Side-chain preferences at a nanobody interface with an actinomycete DUF3027 protein

The target was a DUF3027 domain-containing protein from Actinomycetes, and the sequence used may represent one domain of it.

Target sequence: MAEHVGRSKKTLDGIHARWIARRHRNTDDLTYRDEWYDEQCGGCRFWFPLAGEMGSDYGACANGDSPFDGRVMFEHDGCAAFEEADEWVTPESM

The binder was a nanobody of 114 residues, numbered sequentially along its chain rather than by an antibody scheme.

Starting nanobody: QVQLVESGGGLVQVGGSLRLSCVVSGSDLDYYTLGWYRQAPGKRREMVADINYIGRTYYAGSVKGRFTISRDNAKKTSYLQMNNVKPEDTGVYYCRLRSYGVYWGQGTQVTVSS

The two are predicted to dock like this:
Amino acid sequence: MAEHVGRSKKTLDGIHARWIARRHRNTDDLTYRDEWYDEQCGGCRFWFPLAGEMGSDYGACANGDSPFDGRVMFEHDGCAAFEEADEWVTPESM
Amino acid sequence: QVQLVESGGGLVQVGGSLRLSCVVSGSDLDYYTLGWYRQAPGKRREMVADINYIGRTYYAGSVKGRFTISRDNAKKTSYLQMNNVKPEDTGVYYCRLRSYGVYWGQGTQVTVSS
Repeated sequence: MAEHVGRSKKTLDGIHARWIARRHRNTDDLTYRDEWYDEQCGGCRFWFPLAGEMGSDYGACANGDSPFDGRVMFEHDGCAAFEEADEWVTPESM
Repeated sequence: QVQLVESGGGLVQVGGSLRLSCVVSGSDLDYYTLGWYRQAPGKRREMVADINYIGRTYYAGSVKGRFTISRDNAKKTSYLQMNNVKPEDTGVYYCRLRSYGVYWGQGTQVTVSS
């Protein structure tokens, strides 16, 4: 039986490398807007962090008005439908 | 009240090294990301590096291999080790905390002289 990918730091680092490369907003991009540093998915009202170590970087967007609803997003990512969370919503096991 | 206080800025020669510190107070910090950003006069603010609560790091391409971010959770402190500095590293360096909200420090000046 194959081990769950979440049990291997090397495998998780590989997954992270692939997923971060697919981000919608790249902070290295010259078109990255200054105000977006305050409007990242990790601080959004609609953020559902993944369980385990991946939830430290990735969560699902649950905003029905976002083009990214239902997608796994990097915490630096974002969209125009951002709403700041007014309370800490922690991952259950984090 | 969350407060972030940067220190360690100053004048450094091209090719030299400098270590910045950011002390965080007034918050429970168990689930936070600490980061460093910078802004030179007339230029946009840019992300330099961050480190999340489990120690995973992310670096801007312009500093990768030269700068190292780290954290000491017991001291509630983030560090930015700047090695092999270049003139383009000149600017005000801001500490950033992201928890359920985003908090910024007031900045510390780094000036790279040739």

The target's site combined helices and loops, with acidic residues such as Asp34, Asp38, Asp57 and Glu75 lying among the rings of Tyr37, His76 and Trp88. The nanobody met it with all three complementarity-determining regions (CDRs) and part of its framework. Each mutant was built on, and compared with, the best design so far, called the current lead. All structures and effects on binding were computed, and none was measured.

The first mutant changed tyrosine 31 to methionine in CDR1, and its predicted affinity improved over the starting design. The tyrosine had rested against the target's Trp88 and Thr90, whereas the methionine made no lasting contact. In CDR2, Asn52 exchanged a hydrogen bond to the target's Asp57 for one to the Ser56 backbone, but such rearrangements did not clearly explain the gain. This mutant became the current lead.

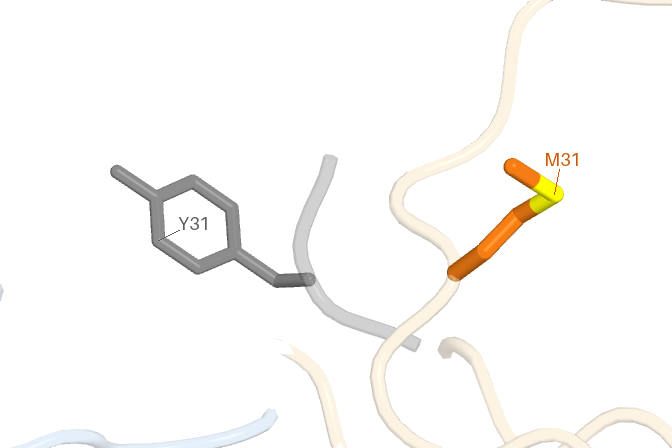
Tyrosine 31 to methionine, with the old binder laid onto the new pose; old side chains are gray, new ones orange and target residues blue, though none is close enough to be drawn here. Only one of the repeated predictions is pictured each time, with dashes for its possible hydrogen bonds; the text follows the consensus of the predictions, so the two can differ.

The binder with tyrosine 53 changed to phenylalanine in CDR2 was predicted to engage the target far less tightly than the current lead. The tyrosine had packed against the target's Ser56 and Thr90. Although only a hydroxyl was removed, the mutant could not be placed reliably on the target, leaving the cause unclear.

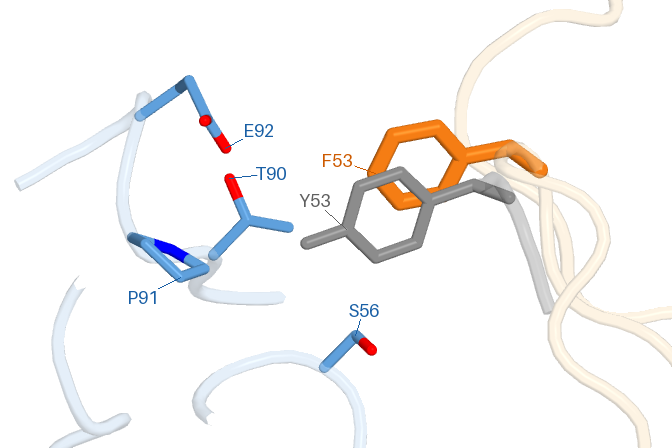
Tyrosine 53 to phenylalanine, laid onto the earlier pose, with the target's Ser56, Thr90, Pro91 and Glu92.

Changing isoleucine 54 to serine and tyrosine 58 to phenylalanine in CDR2, with tyrosine 100 to proline in CDR3, yielded a firmer predicted grip. Ser54 replaced packing against the target's Glu53 and Ser56 with a hydrogen bond to Ser56, a reasonable match for a polar surface. Phe58 gave up a hydrogen bond to the target's Arg23 but kept its ring against Ile20, Phe74 and His76. Pro100 retained the contact with the target's Glu87 and added Asp86. No mutation could be credited alone, and all three passed into the current lead.

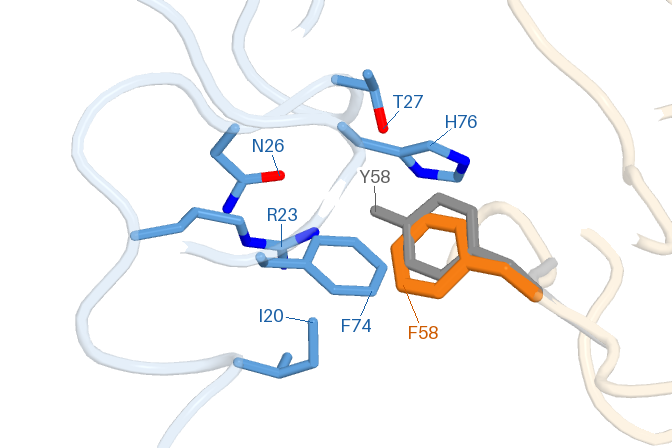
Tyrosine 58 to phenylalanine, with the target's Ile20, Arg23, Asn26, Thr27, Phe74 and His76.

With asparagine 52 changed to threonine, tyrosine 53 to histidine and proline 100 to histidine, computed affinity fell far below that of the current lead. Asn52 had bonded to the backbone of the target's Ser56, Tyr53 had lain against Ser56, Trp88 and Thr90, and Pro100 against Asp86 and Glu87. No dependable complex emerged to show which change mattered.

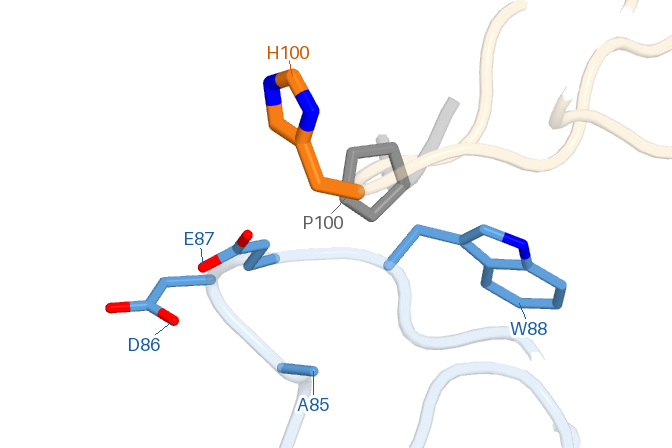
Proline 100 to histidine, with the target's Ala85, Asp86, Glu87 and Trp88.

The binder carrying tyrosine 32 to tryptophan in CDR1, aspartate 50 to lysine in CDR2 and arginine 98 to tyrosine in CDR3 was expected to bind far less tightly. Originally, Tyr32 packed on the target's Trp88, Asp50 hydrogen-bonded to His76, and Arg98 lay over Gly42 and formed a salt bridge with Glu75. Disturbing both polar interactions may have been costly, but the mutant's placement was too uncertain to tell.

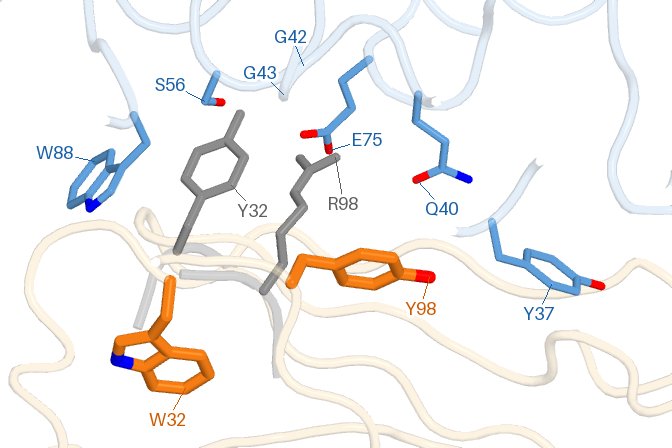
Arginine 98 to tyrosine and tyrosine 32 to tryptophan, laid onto the earlier pose, with target residues including Gly42, Glu75 and Trp88.

Changing arginine 98 to serine alone greatly loosened the predicted grip. The short, neutral serine kept neither the packing on the target's Gly42 nor the salt bridge to Glu75, and new contacts elsewhere, such as the binder's Met31 with the target's Thr90, did not compensate. This suggested that the position needed arginine's reach and positive charge.

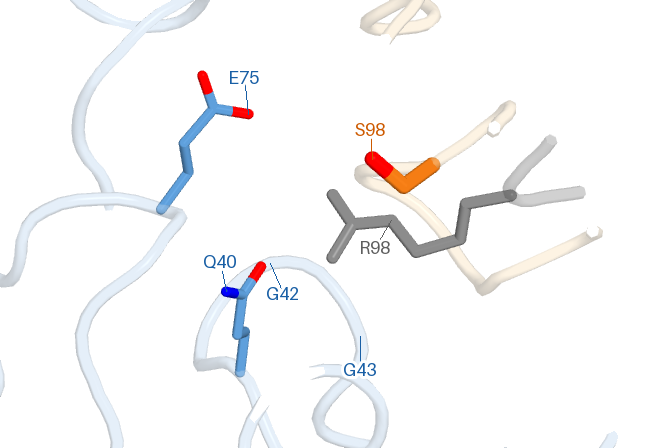
Arginine 98 to serine, with the target's Gln40, Gly42, Gly43 and Glu75.

After serine 99 was changed to alanine in CDR3, computed affinity was on par with the current lead. The serine had no persistent partner and the alanine only grazed the target's Trp88, consistent with a peripheral position. The serine was retained.

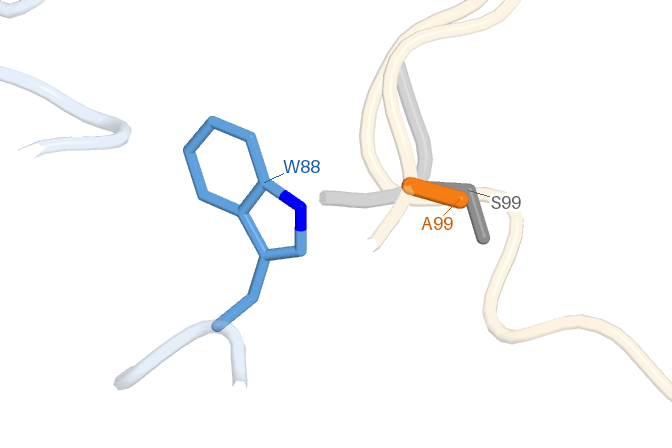
Serine 99 to alanine, with the target's Trp88.

The binder with tyrosine 53 changed to isoleucine was predicted to engage the target far less tightly. Isoleucine kept none of the ring's contacts with the target's Ser56, Trp88 and Thr90, and the binder's Tyr32 also left Trp88. The two binder positions may therefore have been coupled.

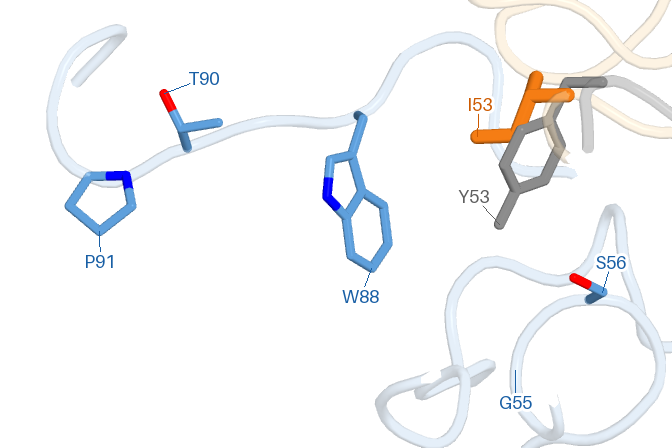
Tyrosine 53 to isoleucine, with the target's Gly55, Ser56, Trp88, Thr90 and Pro91.

Changing tyrosine 53 to alanine gave a weaker predicted grip than the current lead. The same ring contacts disappeared, as did the bond from the binder's Ser54 to the target's Ser56, while Asn52 settled against Ser56 and Pro100 against Trp88. The penalty was milder than for phenylalanine or isoleucine, so lost bulk alone did not explain this position.

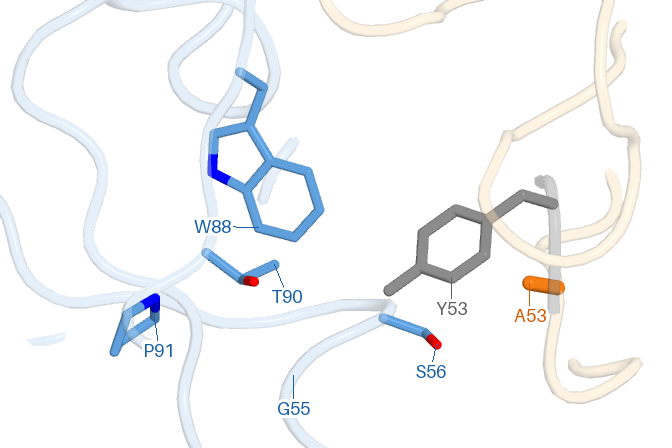
Tyrosine 53 to alanine, with the target's Gly55, Ser56, Trp88, Thr90 and Pro91.

For the combination of tyrosine 53 to leucine, arginine 98 to tryptophan and proline 100 to serine, modelled affinity declined sharply. No credible binding arrangement was found. Tryptophan could not reproduce the salt bridge to the target's Glu75, which may have sufficed to explain the loss, so little could be concluded about the leucine or serine.

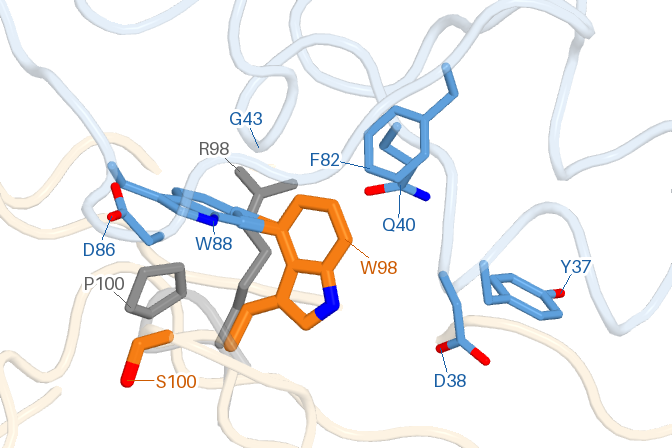
Arginine 98 to tryptophan and proline 100 to serine, with target residues including Tyr37, Gln40, Asp86 and Trp88.

The binder with phenylalanine 58 changed to isoleucine was predicted to hold the target less tightly. Isoleucine still reached the target's hydrophobic Ile20 and Phe74 but lost His76, against which the binder's Asp50 now packed. A flat aromatic ring probably spanned this patch better than a branched aliphatic chain.

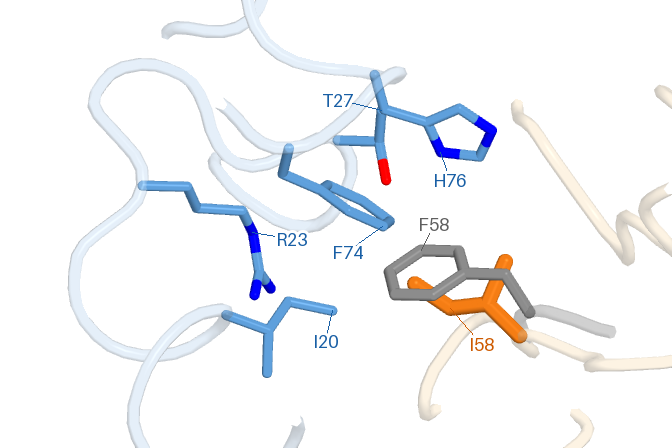
Phenylalanine 58 to isoleucine, with the target's Ile20, Arg23, Thr27, Phe74 and His76.

Changing tyrosine 32 to tryptophan, together with arginine 96 to asparagine and serine 99 to leucine in CDR3, weakened the predicted grip. Despite its size, Trp32 did not stay against the target's Trp88, and the shorter Asn96 lost arginine's hydrogen bond to the backbone of the target's Tyr37. Leu99 only brushed the target's Glu84 and Trp88, while the binder's Gly101 gained a backbone hydrogen bond to Glu84. Either lost contact could have contributed.

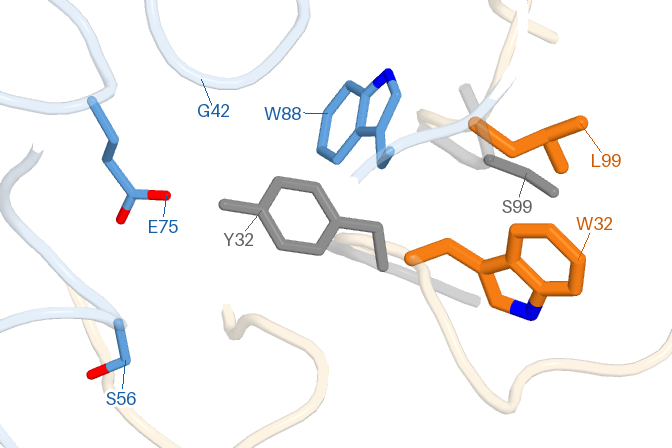
Tyrosine 32 to tryptophan and serine 99 to leucine, with the target's Gly42, Ser56, Glu75 and Trp88.

With tyrosine 32 changed to glutamine, tyrosine 53 to tryptophan and arginine 56 to leucine in CDR2, computed affinity dropped steeply. The nanobody bound in a different orientation, with Gln32 away from the target's Trp88 and Trp53 against His16 instead of the tyrosine's former partners. Leu56 lost arginine's hydrogen bond to the target's His16 and its salt bridge to Asp57. Removing a positive charge beside acidic helices was a plausible cause, although it was not isolated.

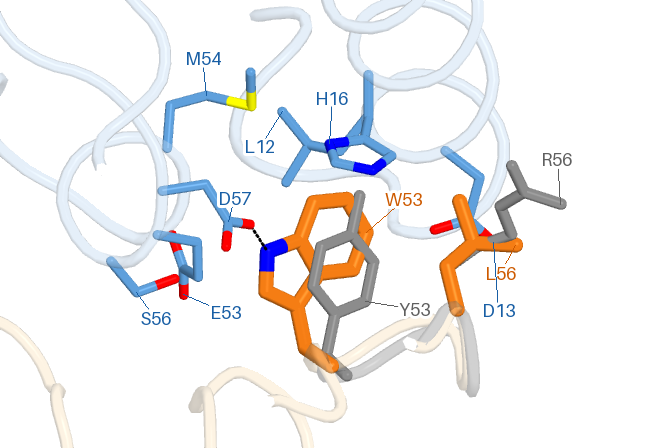
Tyrosine 53 to tryptophan and arginine 56 to leucine, with the old binder laid onto the new pose and target residues including Asp13, His16, Glu53 and Asp57.

The binder bearing aspartate 30 to isoleucine in CDR1, phenylalanine 58 to threonine and arginine 98 to leucine was expected to engage the target far less tightly. Its position shifted, and residue 30 moved from the target's Trp88 to Thr90. Thr58 left the target's Ile20, Phe74 and His76, while Leu98 still covered Gly42 but could not pair with Glu75. The binder's Thr33 bonded to that glutamate instead, apparently a poor substitute. The result agreed with the single mutations at positions 58 and 98.

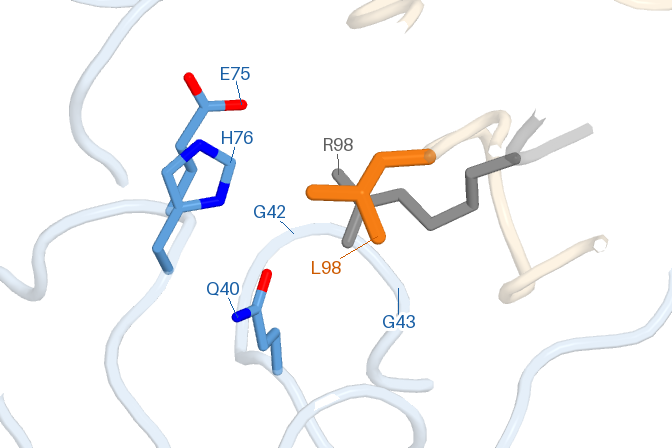
Arginine 98 to leucine, with the target's Gln40, Gly42, Gly43, Glu75 and His76.

Changing aspartate 50 to leucine yielded a much weaker predicted grip, with no reliable placement on the target. Leucine resembles aspartate in shape but cannot form its hydrogen bond to the target's His76, which suggested that a polar partner for the histidine mattered.

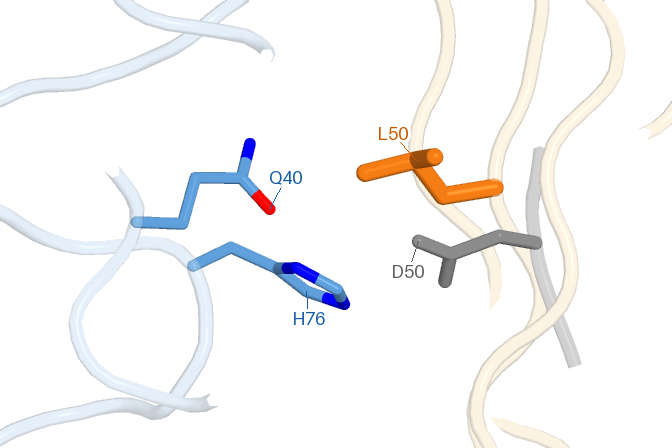
Aspartate 50 to leucine, with the target's Gln40 and His76.

When asparagine 52 alone was changed to threonine, computed affinity declined markedly. The asparagine had bonded to the backbone of the target's Ser56, and the shorter, branched threonine may have lacked the reach or shape for this surface. The modelled complex was too uncertain to confirm this.

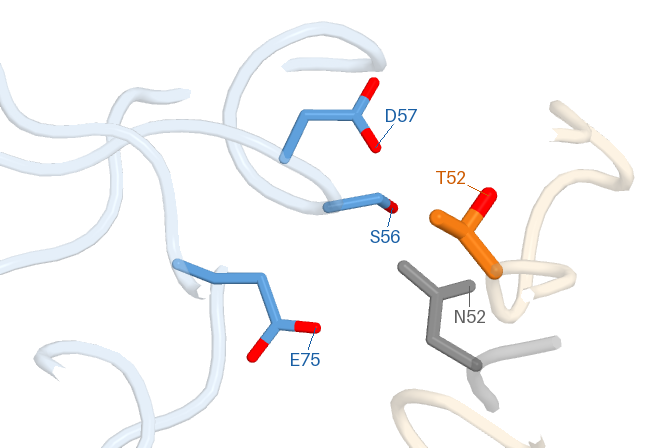
Asparagine 52 to threonine, with the target's Ser56, Asp57 and Glu75.

The binder bearing tyrosine 32 to phenylalanine, aspartate 50 to glutamate and tyrosine 53 to leucine was predicted to engage the target more tightly than the current lead. Phe32 kept a ring against the target's Trp88. The longer Glu50 preserved the hydrogen bond to the target's His76 and added packing against it, despite lying near the like-charged Glu75. Leu53 only skimmed the target's Ser56, showing that tyrosine was dispensable in this setting. Elsewhere, the binder's Asn52 and Ser54 lost their hydrogen bonds to Ser56 and Phe58 left the target's Phe74, while framework Arg45 gained a bond to the Asp34 backbone and Met47 reached Thr27. The gain could not be assigned to any one mutation, and all three were kept.

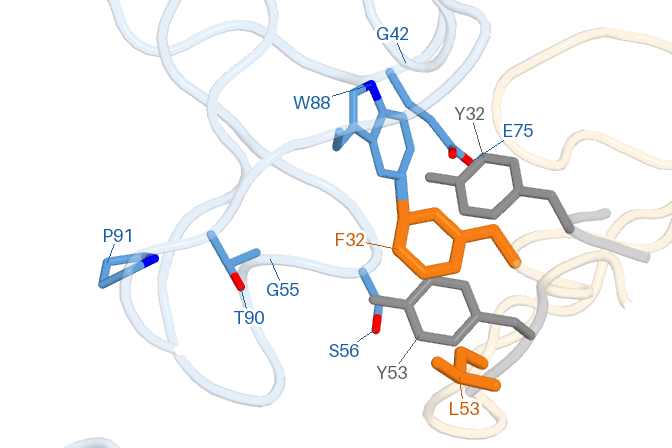
Tyrosine 32 to phenylalanine and tyrosine 53 to leucine, with target residues including Ser56, Trp88 and Thr90.

This mutant was the best design overall, differing from the start at Met31, Phe32, Glu50, Leu53, Ser54, Phe58 and Pro100. It was predicted to bind far better than the starting nanobody, although confidence in its interface was only moderate.

Final nanobody: QVQLVESGGGLVQVGGSLRLSCVVSGSDLDMFTLGWYRQAPGKRREMVAEINLSGRTFYAGSVKGRFTISRDNAKKTSYLQMNNVKPEDTGVYYCRLRSPGVYWGQGTQVTVSS

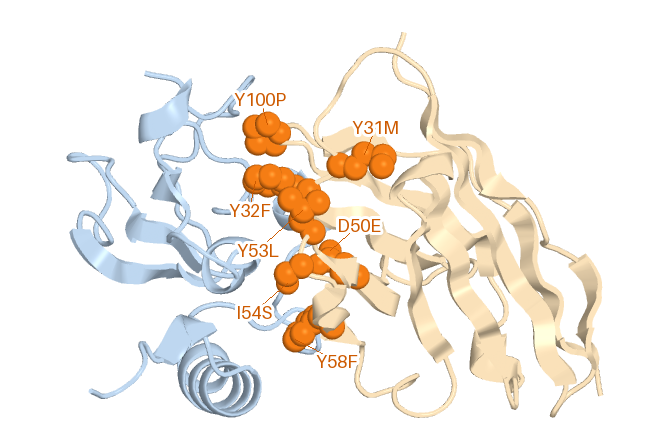
The final complex, with the target pale blue, the binder pale orange and side chains that differ from the start as orange spheres.

Taken together, the predictions favored a binder with arginine at position 98 to pair with the target's Glu75, an acidic side chain at 50 to bond with His76, asparagine at 52 beside Ser56, and an aromatic ring at 58 against Ile20 and His76. Evidence from combined mutations, necessarily weaker, supported phenylalanine or tyrosine at 32 against the target's Trp88, arginine at 56 facing Asp13, Glu53 and Asp57, arginine at 96 reaching Tyr37 and Gln40, and compact residues at 54 and 100. The binder's framework Tyr37, Arg45, Met47 and Trp104 covered the target's Asp34, Tyr37 and Asp38 but were never varied. Position 31 needed no steady contact, and position 99 tolerated alanine. The predictions argued against removing the charge at 98, placing leucine at 50 or threonine at 52, and giving up the ring at 58. They also advised caution at 53, where every lone replacement was unfavorable and leucine was accepted only alongside Phe32 and Glu50.